# Mutating a minibinder against a Deinococcus universal stress protein

The binder covers an exposed β-strand of its target, along with neighbouring helices and loops, a surface of hydrophobic patches dotted with charges. The target is a nucleotide-binding UspA family protein from Deinococcus, and the binder has 90 residues.

Target sequence: MFRQVLVPVDFGVCSVRAVHHACDLVRAIGGSLTLLHVLEDVEDTSPDGEAARRAESRLRTLAGRSRRPAHVVVEPGHGRPVAQVILAVAARLRAELLVLGPHGQADPDSRQLGRVTRDLLLEARLPVQVVPGRWPLPGPPGARWRMLAGEG

Starting binder: HRNYPVSYVQPGGNKKVFEEMLKAQEEFEKLLDKLSDEEAEKTKAIKDVIDDDGNKWKILLFVKDGILYVIGYPPDKLTDKEKEYIKLLQ

Backbone model:
């Protein structure tokens, strides 16, 4: 059983699919799920908390679709490369698996890997799984979505 | 010219191994172009790779549920949990 599965989320379609896959995985094998968003462009006047609160709210909405409790983390980047922030959070949480989308682009059909995903594949010291942005599911369309939505 | 969505899995980072995974993927995809979907779901390949430090790795490629998995792992350095996880994917 994985103790902690970490999913970095940029709210693009690929990362949302990665969340759904991680929900399936944790449901099948046990463990806990953490959704992480890195705040990259927060100004130095730093928020009254608006950007952080908005990100937290969006993460909780994604987490609410899980049948298991999921934790949410919003981490300021402070100018660091996003992959380094993700790895620092993974170390802090003792994460045992990273589940990622392939990129942050709007086109889920792109087969190019984004910079963050490439960096994590090269630098992580824990298992990384990249989930494709498009899942050609066997069987009826949407079957995997029904599983994530609390399928019977 | 079949274009399966790809899931990459790698316990621990390694640039040389990942480059070899991409090469193995291209070769495997050419093989898949000659197969039906049913045949592809039964096809698996394993490739041995030595990284720049002399450590042994394996690259496992297979199609399951319409997804091409490309898995690079160090067979002598996996934890029991990592071994179970790789078996679960198959």
């Amino acid at each position: 059983m994985f103790r902690q599965v970490l999913v970095p989320v940029d709210f693009g379609v690929c990362s949302v699919r990665a969340v759904h896959h991680a929900c399936d995985l944790v449901r099948a094998i046990g463990g806990s799920l953490t959704l992480l968003h890195v705040l990259e462009d927060v100004e130095d006047t730093s928020p009254d908390g608006e950007a952080a609160r908005r990100a937290e709210s969006r993460l909780r909405t994604l987490a609410g679709r899980s049948r298991r409790p999921a934790h949410v983390v919003v981490e300021p980047g402070h100018g660091r490369p996003v992959a380094q922030v993700i790895l620092a959070v993974a170390a802090r949480l003792r994460a045992e698996l990273l589940v990622l989308g392939p990129h942050g682009q709007a086109d889920p059909d792109s087969r190019q890997l984004g910079r963050v995903t490439r960096d994590l594949l090269l630098e992580a010291r824990l298992p990384v799984q990249v989930v494709p942005g498009r899942w050609p599911l066997p069987g009826p369309p949407g079957a995997r979505w029904r599983m994530l939505a609390g399928e019977g | 010219h079949r274009n399966y969505p790809v899931s990459y899995v790698q316990p621990g980072g390694n640039k040389k191994v990942f480059e070899e995974m991409l090469k193995a993927q291209e070769e495997f995809e050419k093989l898949l172009d000659k197969l039906s979907d049913e045949e592809a779901e039964k096809t698996k390949a394993i490739k041995d790779v030595i990284d720049d430090d002399g450590n042994k790795w394996k690259i496992l490629l297979f199609v399951k549920d319409g997804i091409l998995y490309v898995i690079g792992y160090p067979p002598d350095k996996l934890t029991d949990k990592e071994k179970e996880y790789i078996k679960l994917l198959q």

All structures and binding effects here are computed from predicted interfaces, not measured.

The binder's first strand pairs with target Val128 and Val130, while its first and third helices rest on either side. Each design mutates the current lead, initially the starting binder.

## Valine 9 to isoleucine, glutamine 10 to isoleucine

Binder Val9 rests against target Gln129, and Gln10 hydrogen-bonds to target Val128, backbone to backbone. The binder bearing both mutations is predicted to perform like the current lead, which stays. The isoleucines preserve both contacts.

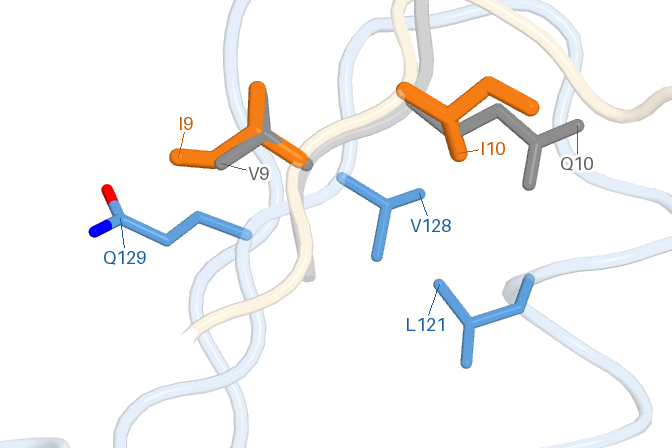
Isoleucines 9 and 10 near target Leu121, Val128 and Gln129, with old side chains gray, new ones orange and target residues blue. These views use one predicted model apiece and draw its polar contacts as dashes; some don't hold up in repeat predictions, and the text doesn't count them.

## Glutamine 10 to isoleucine

Here only Gln10, the partner of target Val128, changes. The variant's modelled grip tightens, and it becomes the current lead. The strand pairing persists while binder Gly12 loses its backbone bond to target Leu126, so contacts do not explain the gain. Isoleucine's β-branched side chain may favor the strand conformation.

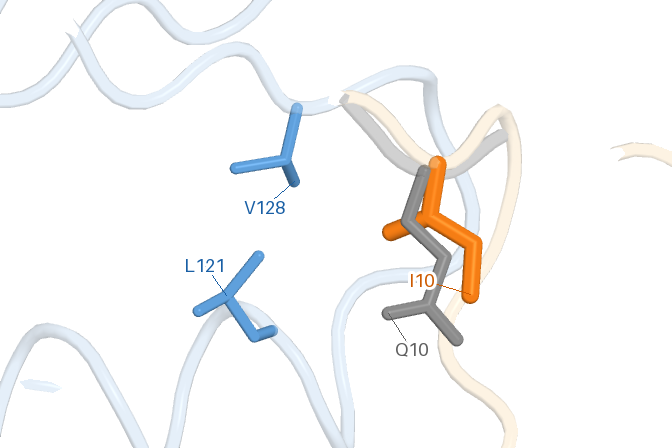
Glutamine 10 to isoleucine, beside target Leu121 and Val128.

## Valine 6 to glutamate, glutamate 82 to aspartate

Binder Val6 grazes target Arg111, Val130 and Pro132, while Glu82 lies against target Pro127. The pair seems highly unfavorable to predicted binding. No reliable placement emerges; either charging the strand or shortening the helix side chain could be responsible.

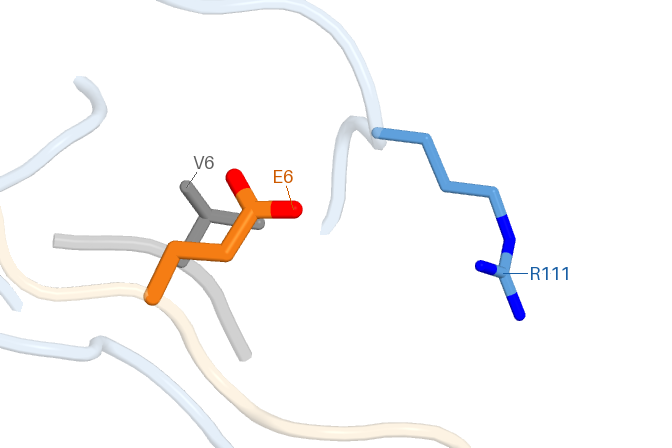
Valine 6 to glutamate, near target Arg111.

## Glutamine 25 to tryptophan, leucine 88 to tryptophan

Binder Gln25 brushes target Arg111, and Leu88 brushes target Leu25 and Ile29. These mutations make computed binding much weaker. Trp88 spreads across target His21, Asp24, Leu25, Ala28 and Ile29, but binder Lys81 loses its hydrogen bond to target Met1. The added bulk may disturb the helix's seating.

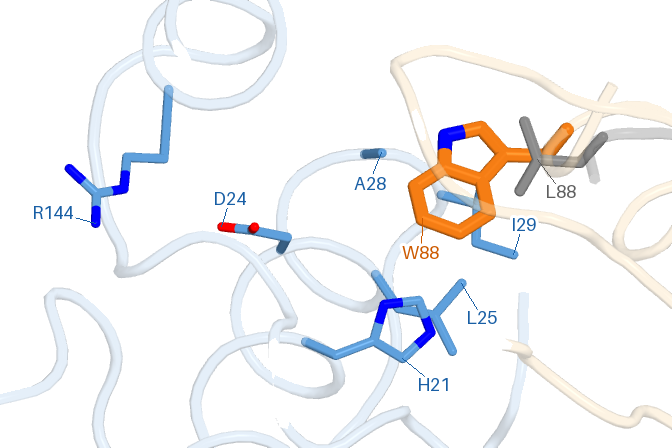
Leucine 88 to tryptophan, beside target His21, Asp24, Leu25, Ala28 and Ile29.

## Lysine 64 to aspartate, leucine 89 to arginine

Binder Lys64 has no lasting target contact, and Leu89 only skims target Gln129. Predicted binding goes down sharply. The complex has no dependable arrangement, leaving the charge reversal and the new arginine both suspect.

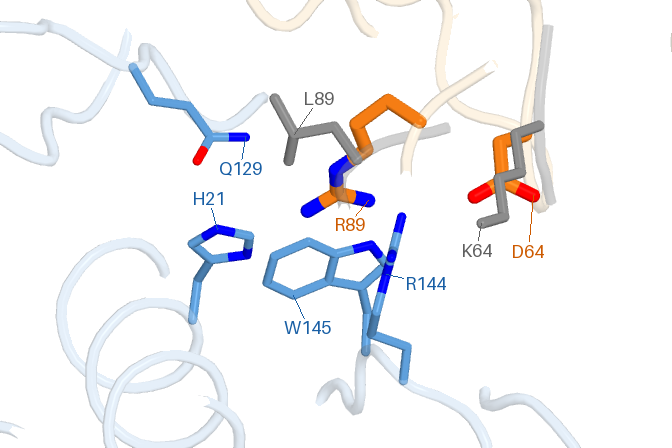
Lysine 64 to aspartate and leucine 89 to arginine, overlaid on the earlier pose near target His21, Gln129, Arg144 and Trp145.

## Glycine 13 to histidine, glutamate 29 to isoleucine

Binder Gly13 shares a backbone bond with target Ala124, and Glu29 forms a salt bridge with target Arg111. The double mutant is predicted to underperform the current lead badly. His13 keeps the backbone bond and adds contacts with target Leu122, Glu123 and Arg125, but Ile29 loses the salt bridge. That loss, or strain from replacing a loop glycine, may outweigh the additions.

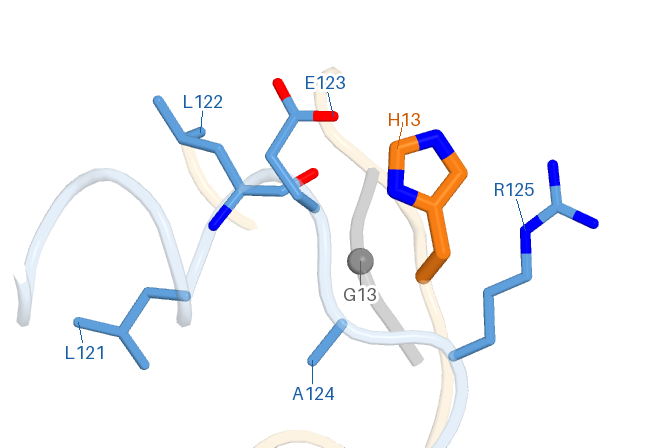
Glycine 13 to histidine, beside target Leu121 through Arg125.

## Lysine 64 to glutamate, lysine 81 to isoleucine

Unlike the unengaged Lys64, binder Lys81 touches target Met1 and Phe2, hydrogen-bonds to the Met1 backbone and pairs with target Glu96. The modelled grip loosens greatly, with no convincing pose. Isoleucine cannot supply lysine's polar interactions, though this design cannot separate the two mutations.

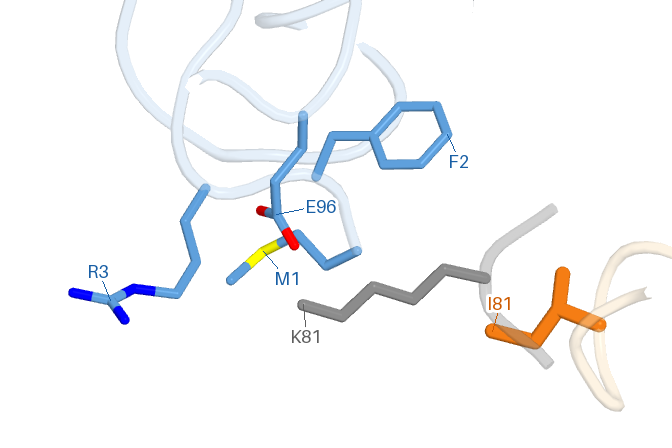
Lysine 81 to isoleucine, overlaid on the earlier pose near target Met1, Phe2, Arg3 and Glu96.

## Asparagine 3 to glycine, leucine 88 to threonine

Binder Asn3 lies against target Arg111 and hydrogen-bonds to it; Leu88 lightly touches target Leu25 and Ile29. The combination appears very unfavorable to computed binding. Gly3 lets go of the arginine, and Thr88 only grazes target Ile29. A lost anchor and threonine's poor fit in helices are both plausible causes.

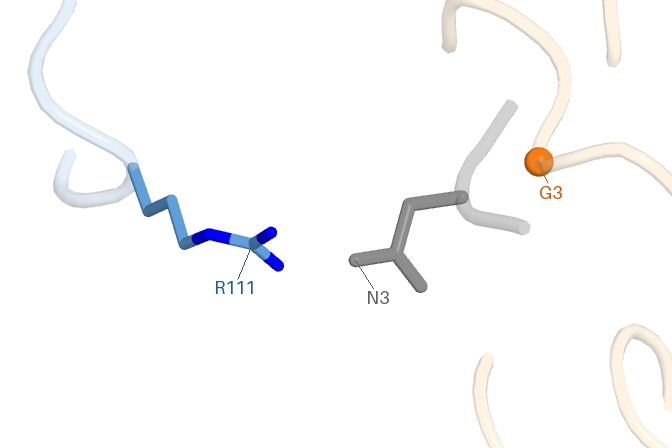
Asparagine 3 to glycine, near target Arg111.

## Glycine 12 to tryptophan, glycine 13 to methionine

Binder Gly12 skims target Ala124 and Leu126, while Gly13 bonds to the Ala124 backbone. These mutations make predicted binding far weaker. The binder's position becomes uncertain, perhaps because this loop cannot accommodate two large side chains.

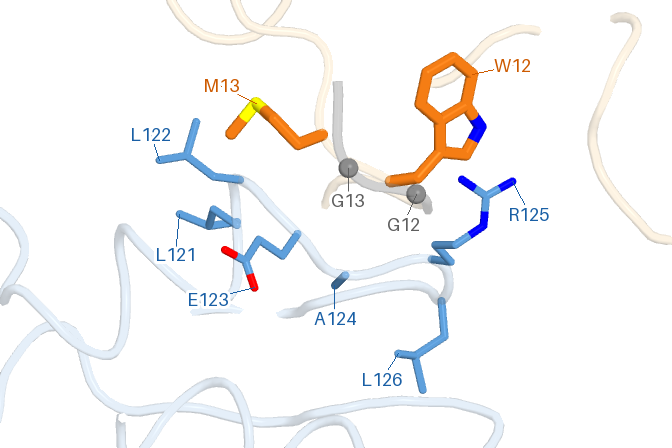
Glycine 12 to tryptophan and glycine 13 to methionine, beside target Leu121 through Leu126.

## Lysine 64 to glutamate

Lys64, which holds no steady target contact, now changes alone. Computed binding goes down. Glu64 just reaches target Arg144, while binder Lys81 leaves target Met1 and sits near the like-charged target Arg3, suggesting an indirect effect. The steeper fall with isoleucine 81 included implies that Lys81 matters too.

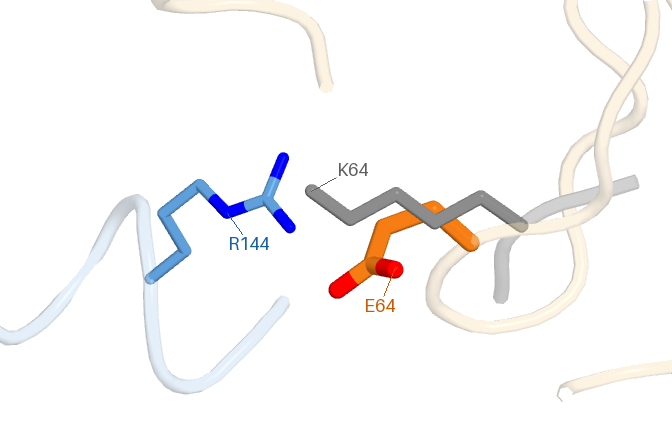
Lysine 64 to glutamate, near target Arg144.

## Serine 7 to valine

Binder Ser7 hydrogen-bonds to target Gln129 and the backbone of target Val130. The binder bearing valine is predicted to fall far short of the current lead. Val7 touches Gln129 but makes neither bond. Binder Glu29 also loses target Arg111, and binder Tyr85 loses target Leu25. The small hydroxyl side chain probably helps seat the whole interface.

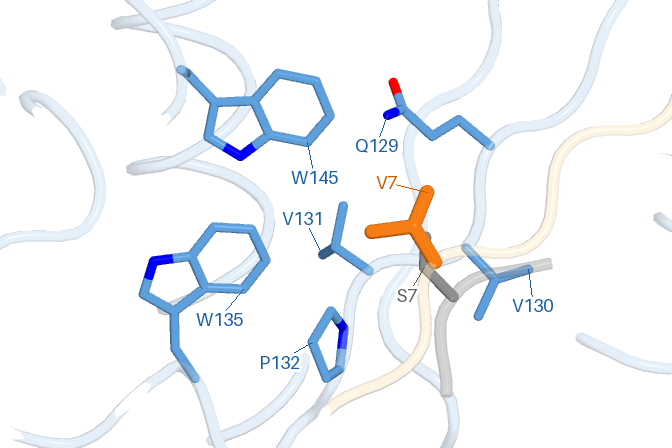
Serine 7 to valine, among target Gln129, Val130, Val131, Pro132 and Trp135.

## Tyrosine 4 to leucine

Binder Tyr4 has only slight contact with target Arg111. The modelled grip neither tightens nor loosens, so tyrosine stays. Leucine is equally peripheral, suggesting that the ring contributes little.

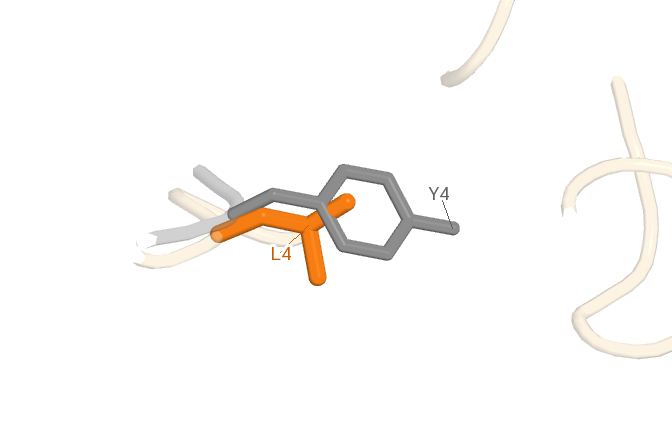
Tyrosine 4 to leucine, with no target residue close enough to draw.

## Phenylalanine 18 to tyrosine, glutamine 90 to lysine

Binder Phe18 nestles against target Leu113, Leu121 and Leu122; Gln90 has no persistent target contact. The pair looks strongly unfavorable to predicted binding. Tyr18 keeps all three leucines, Lys90 remains unengaged, and binder Lys81 nears target Arg3. A hydroxyl among leucines could be costly, but neither mutation is isolated.

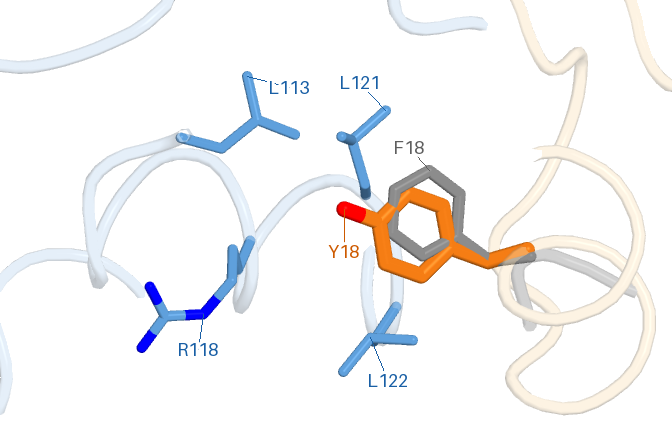
Phenylalanine 18 to tyrosine, beside target Leu113, Arg118, Leu121 and Leu122.

## Valine 9 to isoleucine, proline 11 to phenylalanine

Binder Val9 contacts target Gln129, while Pro11 scarcely meets target Leu126 and Pro127. These mutations make predicted binding stronger, and both enter the current lead. Ile9 keeps its contact, and Phe11 settles against Pro127. Binder Ile10 now reaches target Leu121, and binder Asn14 gains backbone bonds to target Leu121 and Leu122.

Aromatic rings pack well on proline, and removing the binder's own proline may let its loop settle. Since isoleucine 9 brought no benefit earlier, phenylalanine is the likelier contributor, though it is never tested alone.

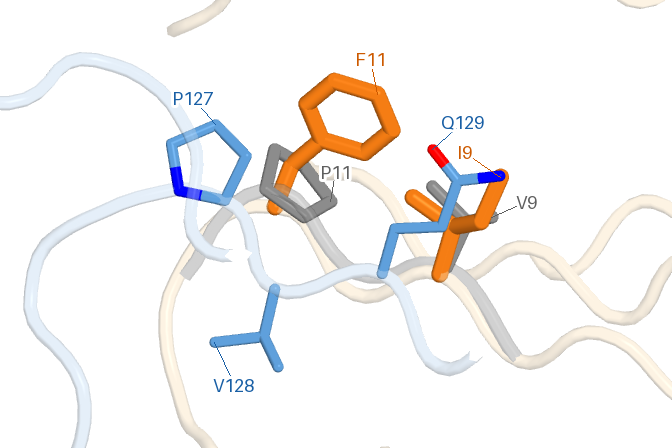
Valine 9 to isoleucine and proline 11 to phenylalanine, along target Pro127, Val128 and Gln129.

## Isoleucine 67 to lysine

Binder Ile67 leans on target Trp135 and Pro136. Expected binding goes down. Lys67 holds neither, the binder shifts, and its Asn14 loses the bond to target Leu121. A flexible, charged side chain probably suits these nonpolar rings poorly.

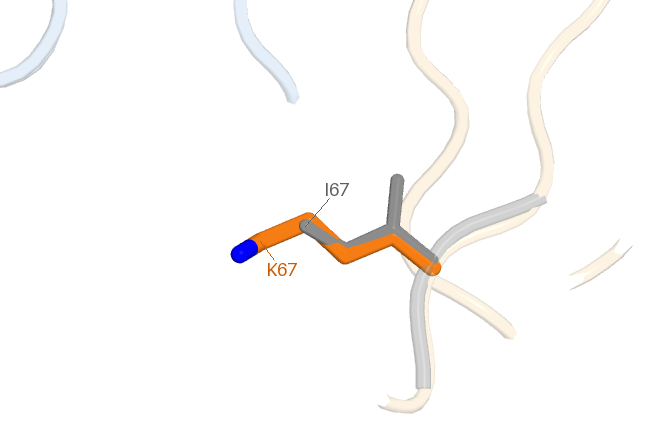
Isoleucine 67 to lysine, with the old binder overlaid on the new pose and no target residue close enough to draw.

## Glycine 12 to proline

Binder Gly12 brushes target Ala124, Leu126 and Pro127. The proline variant is predicted to match the current lead and is not adopted. Pro12 contacts target Arg125 and Leu126, so the loop apparently tolerates a compact ring here without profiting from it.

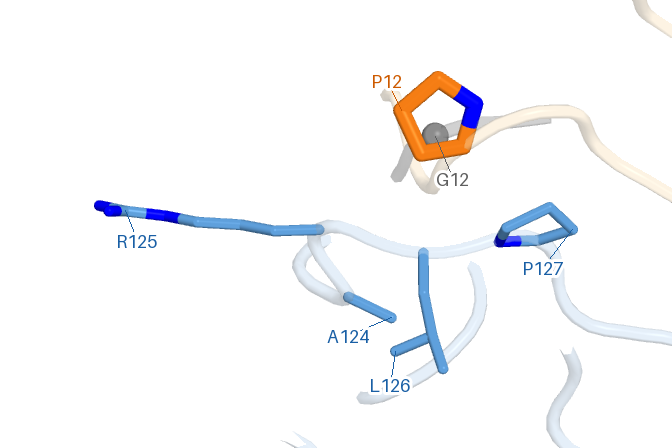
Glycine 12 to proline, beside target Ala124 through Pro127.

## Aspartate 65 to alanine, leucine 88 to alanine

Binder Asp65 grazes target Pro136, and Leu88 grazes target Ile29. The computed grip is essentially unchanged, and the current lead stands. Ala65 stays peripheral, Ala88 loses contact, and binder Leu89 gains target Trp145. Leu88 thus seems dispensable, which tentatively points to losing Asn3 as the earlier problem in the glycine and threonine pair.

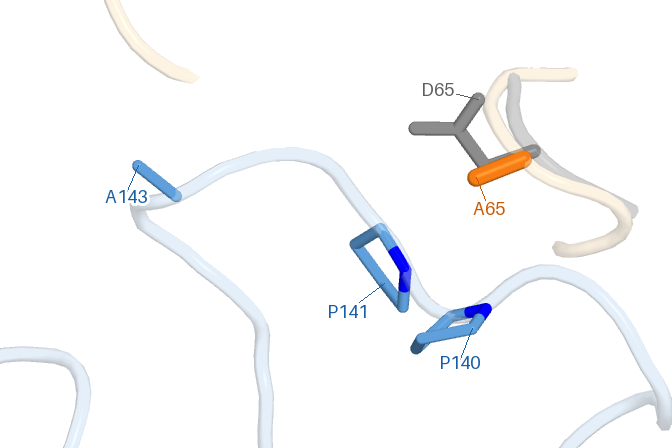
Aspartate 65 to alanine, near target Pro140, Pro141 and Ala143.

## Tyrosine 4 to phenylalanine

Binder Tyr4 again sits at the fringe of target Arg111. Phenylalanine seems inconsequential for predicted binding and is not kept. Like leucine, it only skims the arginine, consistent with a permissive position.

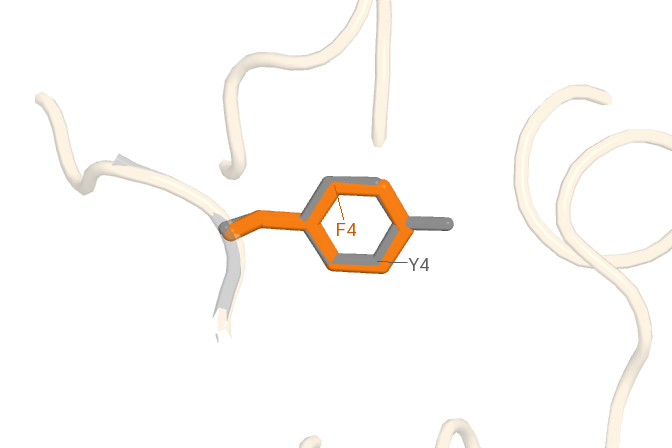
Tyrosine 4 to phenylalanine, with no target residue near enough to show.

## What this target wants from a binder

The best design carries valine 9 to isoleucine, glutamine 10 to isoleucine and proline 11 to phenylalanine. It is predicted to bind far better than the start, with a confidently modelled interface.

Final binder: HRNYPVSYIIFGGNKKVFEEMLKAQEEFEKLLDKLSDEEAEKTKAIKDVIDDDGNKWKILLFVKDGILYVIGYPPDKLTDKEKEYIKLLQ

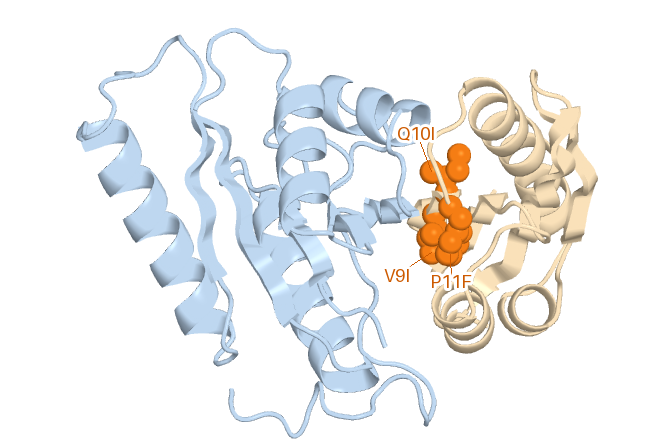
The final complex, with the target pale blue, the binder pale orange and the mutated side chains as orange spheres.

The predictions favor a binder strand paired with target Val128 and Val130 through Ile10 and Tyr8, with a small hydrogen-bonding serine at position 7. They favor hydrophobic side chains along this strand, including Ile10 against target Leu121 and Phe11 against target Pro127. Nearby, binder Phe18 covers the target's leucine patch, Ile67 meets target Trp135 and Pro136, and Tyr85, never varied, covers target Phe2, Leu25 and Leu97.

Polar anchors appear worth keeping, although they are mutated only in pairs: binder Asn3 and Glu29 for target Arg111, and binder Lys81 for target Glu96. Binder position 4 is forgiving, and 12 and 88 accept compact replacements.

The predictions argue against valine at binder position 7, an acid at 64, lysine at 67 and, less certainly, bulk at 12, 13 or 88. Extra contacts alone do not ensure better predicted binding.